The target is an AraC family transcriptional regulator from Clostridia.

Target sequence: MTQYFSQQTELIKEIHQQLTEHLDQRFTIAELSKQYLINTSTLKEIFKAVYGQPIATYMKEFRVRQAMKLLRETDASIADIANQVGYETQGKFSKAFKDVVQVLPTEYRKMQH

Starting antibody Fv, numbered sequentially along each chain: VH: EVQLVESGGGLVQPGGSLRLSCAASGFFLPVYEMHWVRQAPGKGLEWVASIEVEIDDTSYADSVKGRFTISADTSKNTAYLQMNSLRAEDTAVYYCARRDLSGGLSLLGKGLDYWGQGTLVTVSS VL: DIQMTQSPSSLSASVGDRVTITCRASQSISNYLAWYQQKPGSAPSLLIYSASTLQSGVPSRFSGSRSGTDFTLTISSLQPEDFATYYCQQGTYGTAWTFGQGTKVEIK

Predicted complex (target, then binder):
Amino acid sequence: MTQYFSQQTELIKEIHQQLTEHLDQRFTIAELSKQYLINTSTLKEIFKAVYGQPIATYMKEFRVRQAMKLLRETDASIADIANQVGYETQGKFSKAFKDVVQVLPTEYRKMQH
Amino acid sequence: EVQLVESGGGLVQPGGSLRLSCAASGFFLPVYEMHWVRQAPGKGLEWVASIEVEIDDTSYADSVKGRFTISADTSKNTAYLQMNSLRAEDTAVYYCARRDLSGGLSLLGKGLDYWGQGTLVTVSS
Amino acid sequence: DIQMTQSPSSLSASVGDRVTITCRASQSISNYLAWYQQKPGSAPSLLIYSASTLQSGVPSRFSGSRSGTDFTLTISSLQPEDFATYYCQQGTYGTAWTFGQGTKVEIK
């Protein structure tokens, strides 16, 4: 049991790496379950145990964290940043960003200077 | 059980260097923001630096920019503070601490929920 | 850069007193404020985050509130274990953080 749970924890870290290295893609629980040969309920349970959040919520916040860094460190347009962090449109990106950060991307950028 | 253990403090001359370590256990360091906070003897808390490891997002207090570098080694679950060009005013107990990045839609309101016991750095000739 | 002005710098109170400590931010910081307690010889510990949310395990006699850029920590009935120094702290993800100067609470 303990060794089996540790093996699934390592698979979850591999899943996390795949998700965070391919921000331009969206992966369903079913796809990940099939790819890593782990049932969906166990995948959800262990991902939340290790990373603290359901996969979808975690990835939304991860993309926003990446965007916050890009807003501070570069002059890239909001549209370019949205694409780099995996949003199809600036509108969807701006909504997700405001949901997490409580200000718009443009407002966040102004606050840093 | 969550633990943070600082090490690497000591006595150093002005202009010297030290590297502090913060060994983490009981949690996976890359899913947290790691901070260094210092406290000079008899004084208040001063934030020094932070890192979010997954995206290599670092920030520094103005008083240490260009002299200190925060980093992490995920394979060792350890954060570091490289301190160069040390000055007498850098004398302090250095704490590492973490900020939980989990918890729904709010990333920004969380504080430093776990702290180490600190390591003393003394910069004196 | 955001300045946190904490007041008072020290106070004396008796067990059972209601104690209030104030922090004022130099600009809007939304609810991104935390309160910490530090006892002599120990690391700080988190009391309150997001201005008013109690950290797990913190007694309910502690509370936090916000009015604009003014933030208040209240201890409704001071206990012997509450003698400590209290700090407010502002900071968001990926930005510079600042602490208030601290408030030392001493027994009368």
């Amino acid at each position: 049991m303990t060794q089996y749970f540790s093996q699934q924890t390592e698979l979850i870290k591999e899943i996390h790496q795949q998700l965070t290295e391919h921000l331009d893609q969206r992966f369903t629980i079913a796809e990940l379950s099939k790819q890593y040969l782990i049932n969906t309920s166990t995948l959800k349970e262990i991902f939340k145990a290790v990373y603290g959040q359901p996969i979808a919520t975690y990835m939304k916040e991860f993309r926003v964290r990446q965007a916050m860094k890009l807003l501070r460190e570069t002059d890239a347009s909001i549209a370019d940043i949205a694409n780099q962090v995996g949003y199809e449109t600036q509108g969807k990106f701006s909504k997700a960003f405001k949901d997490v950060v409580q200000v718009l991307p443009t407002e966040y950028r102004k606050m840093q200077h | 059980e969550v633990q943070l253990v600082e090490s690497g403090g000591g006595l150093v001359q002005p202009g010297g260097s030290l590297r502090l370590s913060c060994a983490a256990s009981g949690f996976f360091l890359p899913v947290y923001e790691m901070h260094w906070v210092r406290q000079a003897p008899g004084k208040g808390l001063e934030w020094v630096a932070s890192i979010e490891v997954e995206i290599d997002d670092t920030s520094y207090a103005d008083s240490v920019k260009g002299r200190f570098t925060i980093s992490a080694d995920t394979s060792k679950n350890t954060a570091y503070l490289q301190m160069n060009s040390l000055r007498a005013e850098d004398t302090a107990v250095y704490y590492c601490a973490r900020r939980d990045l989990s918890g729904g839609l709010s990333l920004l309101g969380k504080g430093l929920d776990y702290w180490g016991q600190g390591t003393l750095v003394t910069v004196s000739s | 850069d955001i300045q946190m002005t904490q007041s008072p710098s020290s106070l004396s109170a008796s067990v059972g007193d209601r104690v209030t400590i104030t922090c004022r931010a130099s600009q809007s910081i939304s609810n991104y404020l935390a309160w910490y307690q530090q006892k002599p010889g120990s690391a700080p510990s988190l009391l309150i985050y997001s201005a008013s949310t109690l950290q797990s395990g913190v007694p309910s006699r502690f509370s936090g509130s916000r009015s604009g850029t003014d933030f208040t920590l209240t201890i409704s009935s001071l206990q012997p274990e509450d003698f400590a120094t209290y700090y407010c702290q502002q900071g968001t993800y990926g930005t510079a953080w600042t602490f208030g100067q601290g408030t030392k609470v001493e027994i009368k």

All structures and binding outcomes here are computed predictions; none has been measured.

## Round 1: heavy-chain I55H

Problem: What does heavy-chain I55H do in CDR-H2?

Solution: Predicted affinity rises, and His55 joins the working design. Like isoleucine, it rests against target Phe62, Arg65 and Gln66, with a backbone hydrogen bond to Lys69. It gives up packing against Lys69, and heavy-chain Leu107 leaves target Arg65. However, the polar ring adds a hydrogen bond to the target's Phe62 backbone, which probably outweighs those losses.

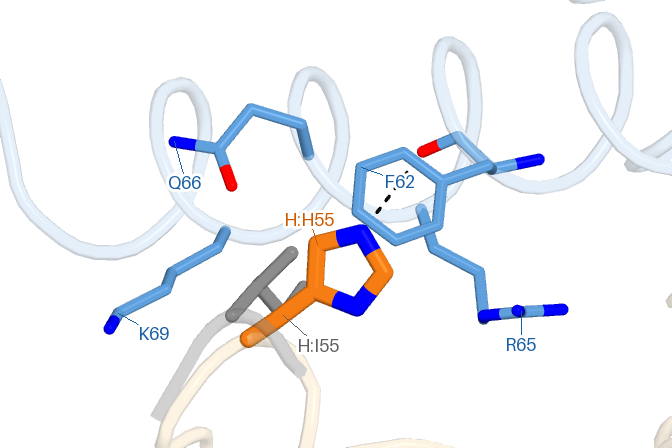
Heavy-chain I55H, with the old side chain gray, the new one orange, and target Phe62, Arg65, Gln66 and Lys69 blue. The close-ups each come from a single predicted structure, whose polar contacts are dashed; the text counts only contacts that most of the models share.

## Round 2: heavy-chain V31Y and H55A

Problem: How does heavy-chain V31Y in CDR-H1 fare together with H55A in CDR-H2?

Solution: The pair ranks far worse and is dropped. Val31 lay against target Tyr51, while His55 supplied packing and a hydrogen bond through a ring that alanine lacks. The variant cannot be placed reliably, and neither substitution can be blamed alone.

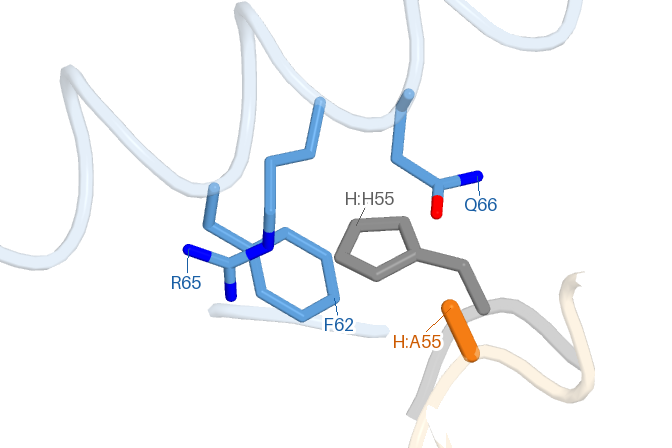
Heavy-chain H55A beside target Phe62, Arg65 and Gln66.

## Round 3: light-chain T95Y

Problem: What follows when light-chain T95Y adds an aromatic ring to CDR-L3?

Solution: The design ranks better, so Tyr95 is kept. Threonine only grazed target Gln112. Tyrosine reaches across target Arg72, Tyr108, Met111 and Gln112 and hydrogen-bonds to the backbones of Tyr108 and Arg109. A broad ring with a polar tip seems well suited to this helix end and its adjoining loop.

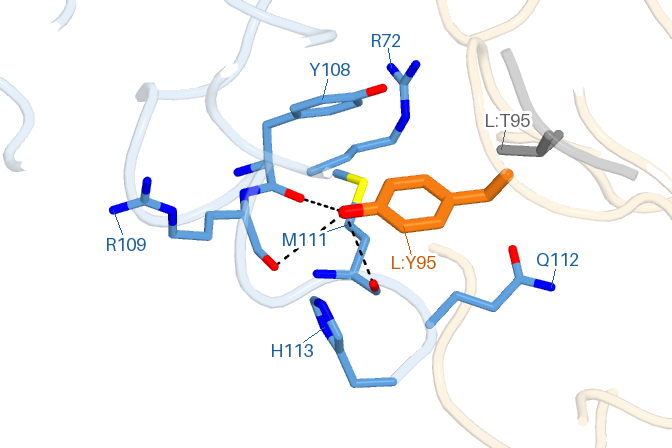
Light-chain T95Y with target Arg72, Tyr108, Arg109, Met111, Gln112 and His113.

## Round 4: heavy-chain L107T

Problem: How does CDR-H3 respond to the smaller, polar side chain of heavy-chain L107T?

Solution: Predicted affinity falls sharply, and Leu107 stays. In the working design, leucine sits against target Arg65 and Met68. Threonine yields no dependable pose, perhaps because it is too short and polar to cover the methionine and the arginine's hydrocarbon stem.

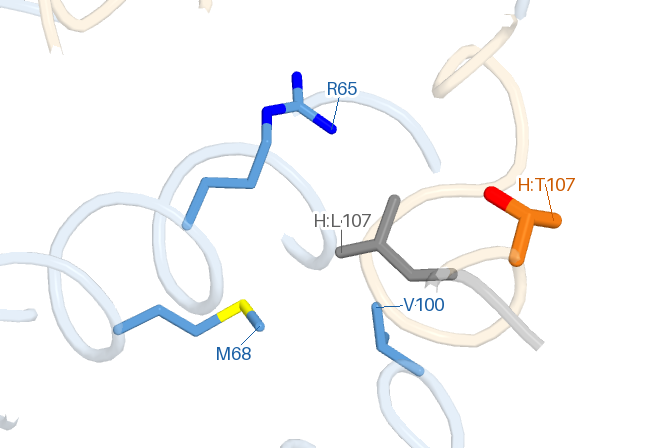
Heavy-chain L107T, overlaid on the earlier pose, with target Arg65, Met68 and Val100.

## Round 5: light-chain G94P

Problem: What is the effect of light-chain G94P in CDR-L3?

Solution: It ranks much worse and is set aside. Glycine's backbone hydrogen bond to target Arg72 gives way to proline packing against Arg72, Tyr108, Met111 and Gln112. Light-chain Tyr93 and Tyr95 lose their packing with target Arg65 and Arg72 respectively, as does heavy-chain Asp57 with target Lys69. Proline's rigid backbone may keep the loop from seating its neighbors.

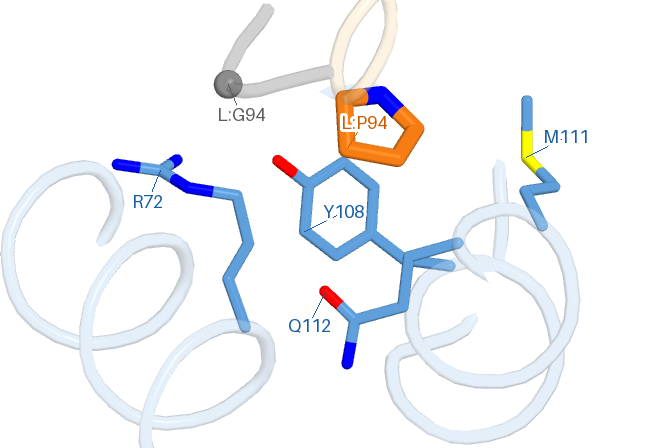
Light-chain G94P near target Arg72, Tyr108, Met111 and Gln112.

## Round 6: light-chain Y93F

Problem: Light-chain Y93F removes a hydroxyl from CDR-L3; what happens?

Solution: There is a large fall in predicted affinity, so Tyr93 remains. Tyrosine lies against target Arg65 and Met68, and its backbone hydrogen-bonds to target Tyr108. Phenylalanine could in principle do both, yet its placement is uncertain. These contacts do not explain the loss.

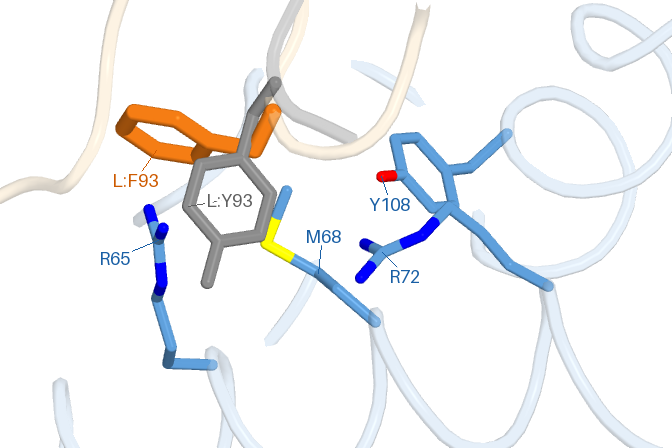
Light-chain Y93F with target Arg65, Met68, Arg72 and Tyr108.

## Round 7: heavy-chain Y32R and L107T

Problem: What comes of combining heavy-chain Y32R in CDR-H1 with L107T in CDR-H3?

Solution: The combination ranks far worse and is discarded. Position 32 makes no consistent target contact with either side chain. Thr107 trades leucine's packing for hydrogen bonds to target Glu61, and the binder shifts. Heavy-chain Leu108 meets target Val100 and light-chain Tyr32 meets target Gln102, but heavy-chain Arg99 nears the similarly charged target Arg65. Given round 4, L107T is the likelier cause.

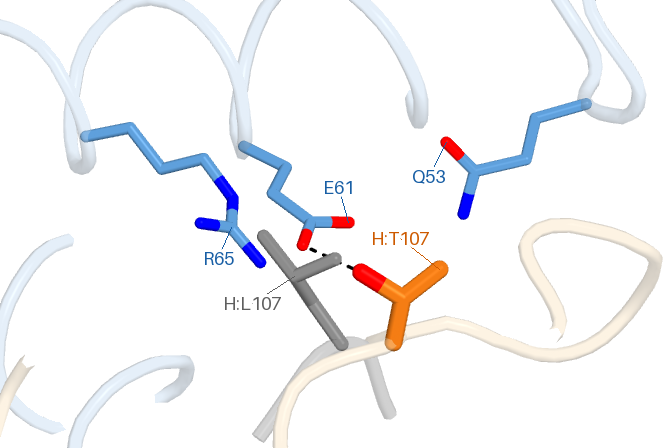
Heavy-chain L107T, with the old binder overlaid on the new pose, beside target Gln53, Glu61 and Arg65.

## Round 8: light-chain Y95E

Problem: How does light-chain Y95E, a negative charge in CDR-L3, compare?

Solution: Predicted affinity falls steeply, and the working design keeps Tyr95. Glutamate might have paired with target Arg72, but no trustworthy pose emerges. It probably cannot replace the ring's broad coverage of target Tyr108, Met111 and Gln112, or donate a hydrogen bond as tyrosine can.

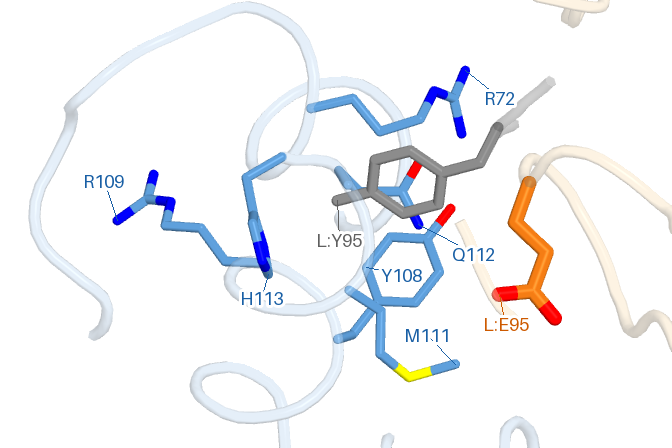
Light-chain Y95E among target Arg72, Tyr108, Arg109, Met111, Gln112 and His113.

## Round 9: light-chain A96R

Problem: What does the long, positive side chain of light-chain A96R do in CDR-L3?

Solution: This variant ranks much worse, leaving Ala96 in place. Alanine brushed target Gln112, whereas arginine finds no lasting partner. Light-chain Tyr95 loses its packing and hydrogen bond with target Tyr108, and heavy-chain Asp57 leaves target Lys69. That disturbance apparently outweighs gains elsewhere, including a salt bridge from heavy-chain Glu33 to target Arg65.

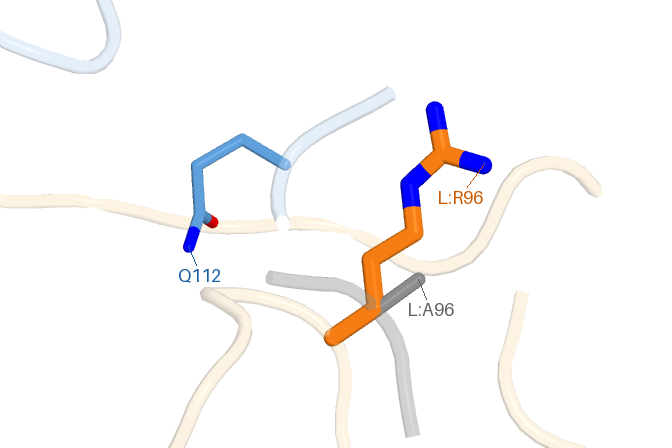
Light-chain A96R beside target Gln112.

## Round 10: heavy-chain L108R

Problem: Which way does heavy-chain L108R in CDR-H3 move the prediction?

Solution: Predicted affinity falls a long way, so Leu108 is retained. Leucine makes a hydrophobic contact with target Val101, while the arginine variant has no reliable binding position. Pressing a charged group against this nonpolar patch is likely costly.

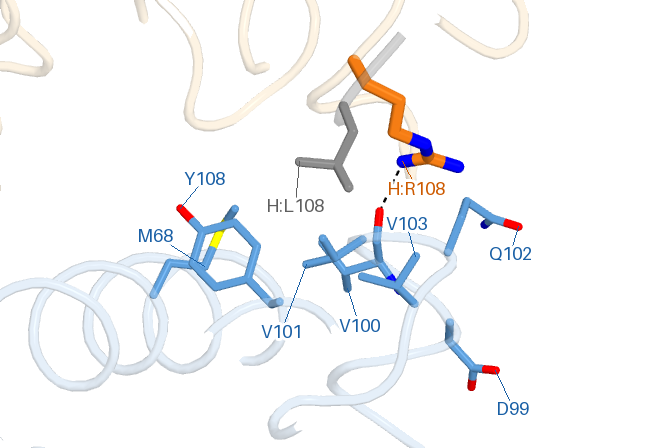
Heavy-chain L108R with target Met68, Asp99 through Val103, and Tyr108.

## Round 11: heavy-chain S106Y

Problem: What happens when heavy-chain S106Y adds an aromatic ring to CDR-H3?

Solution: The design ranks far worse, and Ser106 stays. Serine had no regular target partner; tyrosine reaches target Gln102. Heavy-chain Glu33 and Glu52 engage target Arg65, but positive heavy-chain Arg99 also approaches it, and heavy-chain Glu54 loses a hydrogen bond to target Tyr58. These mixed changes offer no clear explanation.

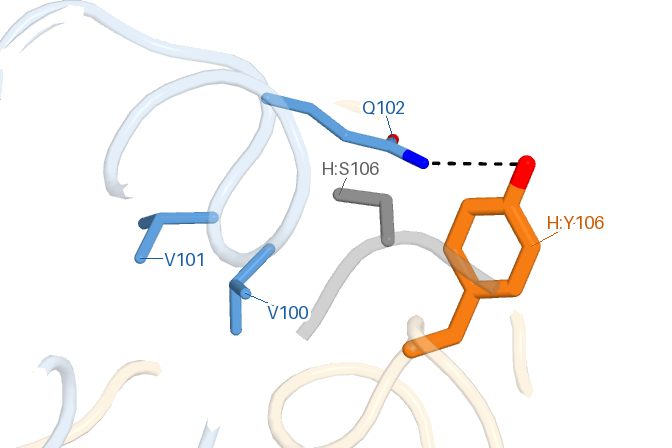
Heavy-chain S106Y near target Val100, Val101 and Gln102.

## Round 12: heavy-chain H55I

Problem: With light-chain Tyr95 present, how does the CDR-H2 reversal, heavy-chain H55I, fare?

Solution: Predicted affinity falls heavily, and His55 is kept. Isoleucine regains packing against target Lys69 but forfeits the hydrogen bond to the Phe62 backbone. Light-chain Tyr93 and Tyr95 also lose their hydrogen bonds to target Tyr108. New contacts, including a salt bridge from heavy-chain Glu52 to target Arg65, do not compensate. As in round 1, histidine's polar ring appears valuable.

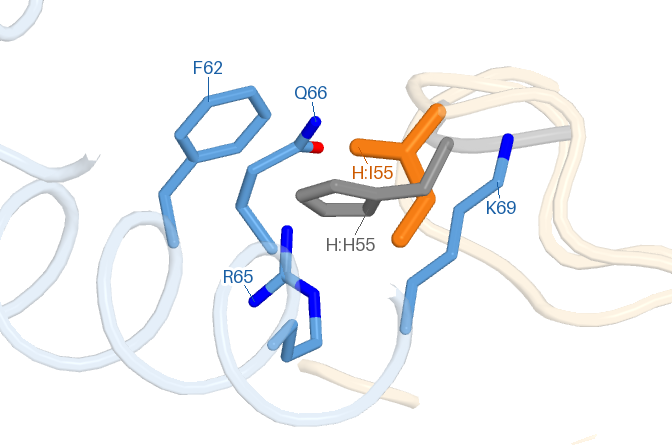
Heavy-chain H55I with target Phe62, Arg65, Gln66 and Lys69.

## Round 13: heavy-chain G103E

Problem: What results from heavy-chain G103E in CDR-H3?

Solution: It ranks much worse and is not adopted. Glycine only skims target Gln53 and Glu61, and glutamate leaves the pose uncertain. Repulsion from target Glu61 or reduced loop flexibility could be responsible.

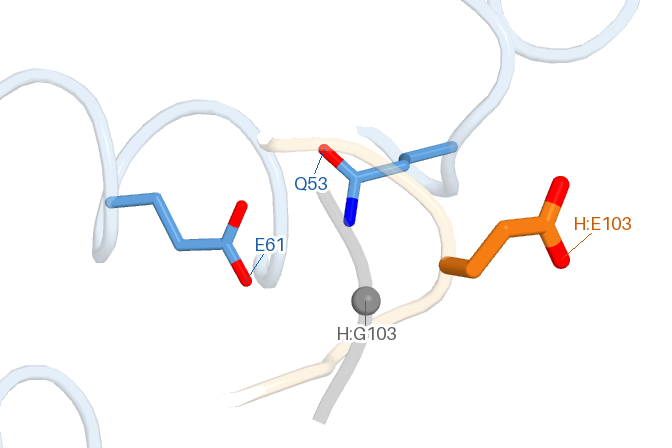
Heavy-chain G103E, overlaid on the earlier pose, beside target Gln53 and Glu61.

## Round 14: heavy-chain Y32R and light-chain T92I

Problem: How does heavy-chain Y32R in CDR-H1 perform alongside light-chain T92I in CDR-L3?

Solution: Predicted affinity rises, and both enter the working design. Thr92 scarcely reached target Met111, while the more hydrophobic Ile92 settles against both Tyr108 and Met111. Heavy-chain position 32 still has no consistent target contact.

Elsewhere on the heavy chain, Glu33 forms a salt bridge with target Arg65, Arg99 nears that same arginine, and Leu107 meets target Glu61. Heavy-chain Glu54 loses its hydrogen bond to target Tyr58, and Leu108 leaves target Val101. Isoleucine's packing is a plausible reason for the gain, but neither substitution is tested alone.

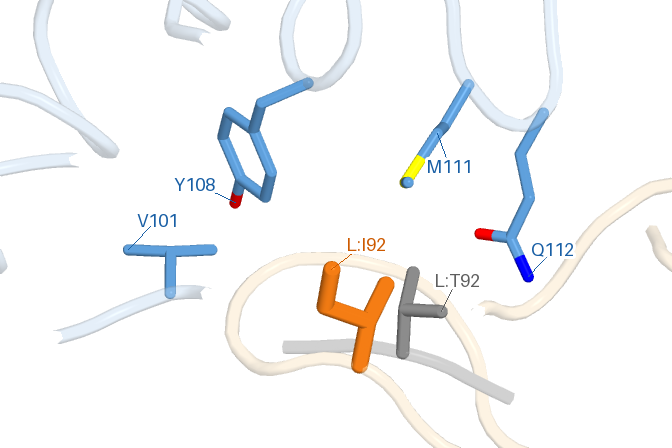
Light-chain T92I with target Val101, Tyr108, Met111 and Gln112.

## What the predictions favor

The best design carries heavy-chain Y32R and I55H with light-chain T92I and T95Y, and ranks far better than the start.

Final sequence: VH: EVQLVESGGGLVQPGGSLRLSCAASGFFLPVREMHWVRQAPGKGLEWVASIEVEHDDTSYADSVKGRFTISADTSKNTAYLQMNSLRAEDTAVYYCARRDLSGGLSLLGKGLDYWGQGTLVTVSS VL: DIQMTQSPSSLSASVGDRVTITCRASQSISNYLAWYQQKPGSAPSLLIYSASTLQSGVPSRFSGSRSGTDFTLTISSLQPEDFATYYCQQGIYGYAWTFGQGTKVEIK

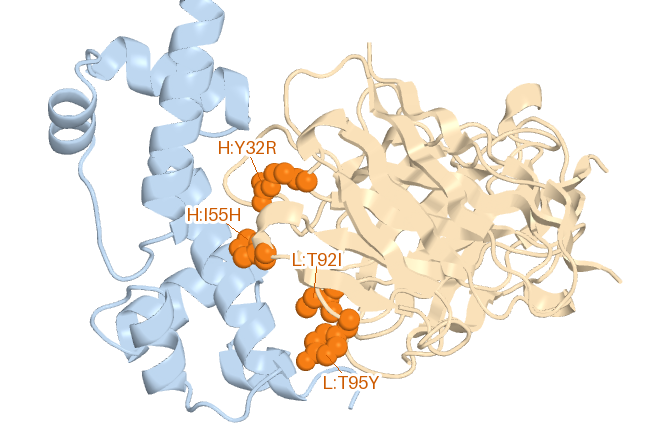
The final complex, with the target pale blue, the binder pale orange, and side chains that differ from the start as orange spheres.

Along the target helix from Phe62 to Arg72, the predictions favor packing combined with polar contacts. Heavy-chain His55 supplies both, while acidic heavy-chain Glu33 and Asp57 pair with target Arg65 and Arg72 respectively.

Around target Tyr108 and Met111, they favor a large, hydrogen-bonding aromatic at light-chain position 95, and possibly a hydrophobic side chain at 92. In the same loop, glycine is preferred to proline at 94, and tyrosine to phenylalanine at 93, against target Arg65 and Met68.

In CDR-H3, they favor keeping heavy-chain Gly103 and Ser106 small and both Leu107 and Leu108 nonpolar. Leu107 ends up against target Gln53 and Glu61, and Leu108 against target Met68 and Val100.

The predictions disfavor threonine at heavy-chain 107, and new charges at heavy-chain 103 and 108 or light-chain 95 and 96. They also argue against gaining contacts at the expense of CDR-L3's hydrogen bonds to target Arg72 and Tyr108.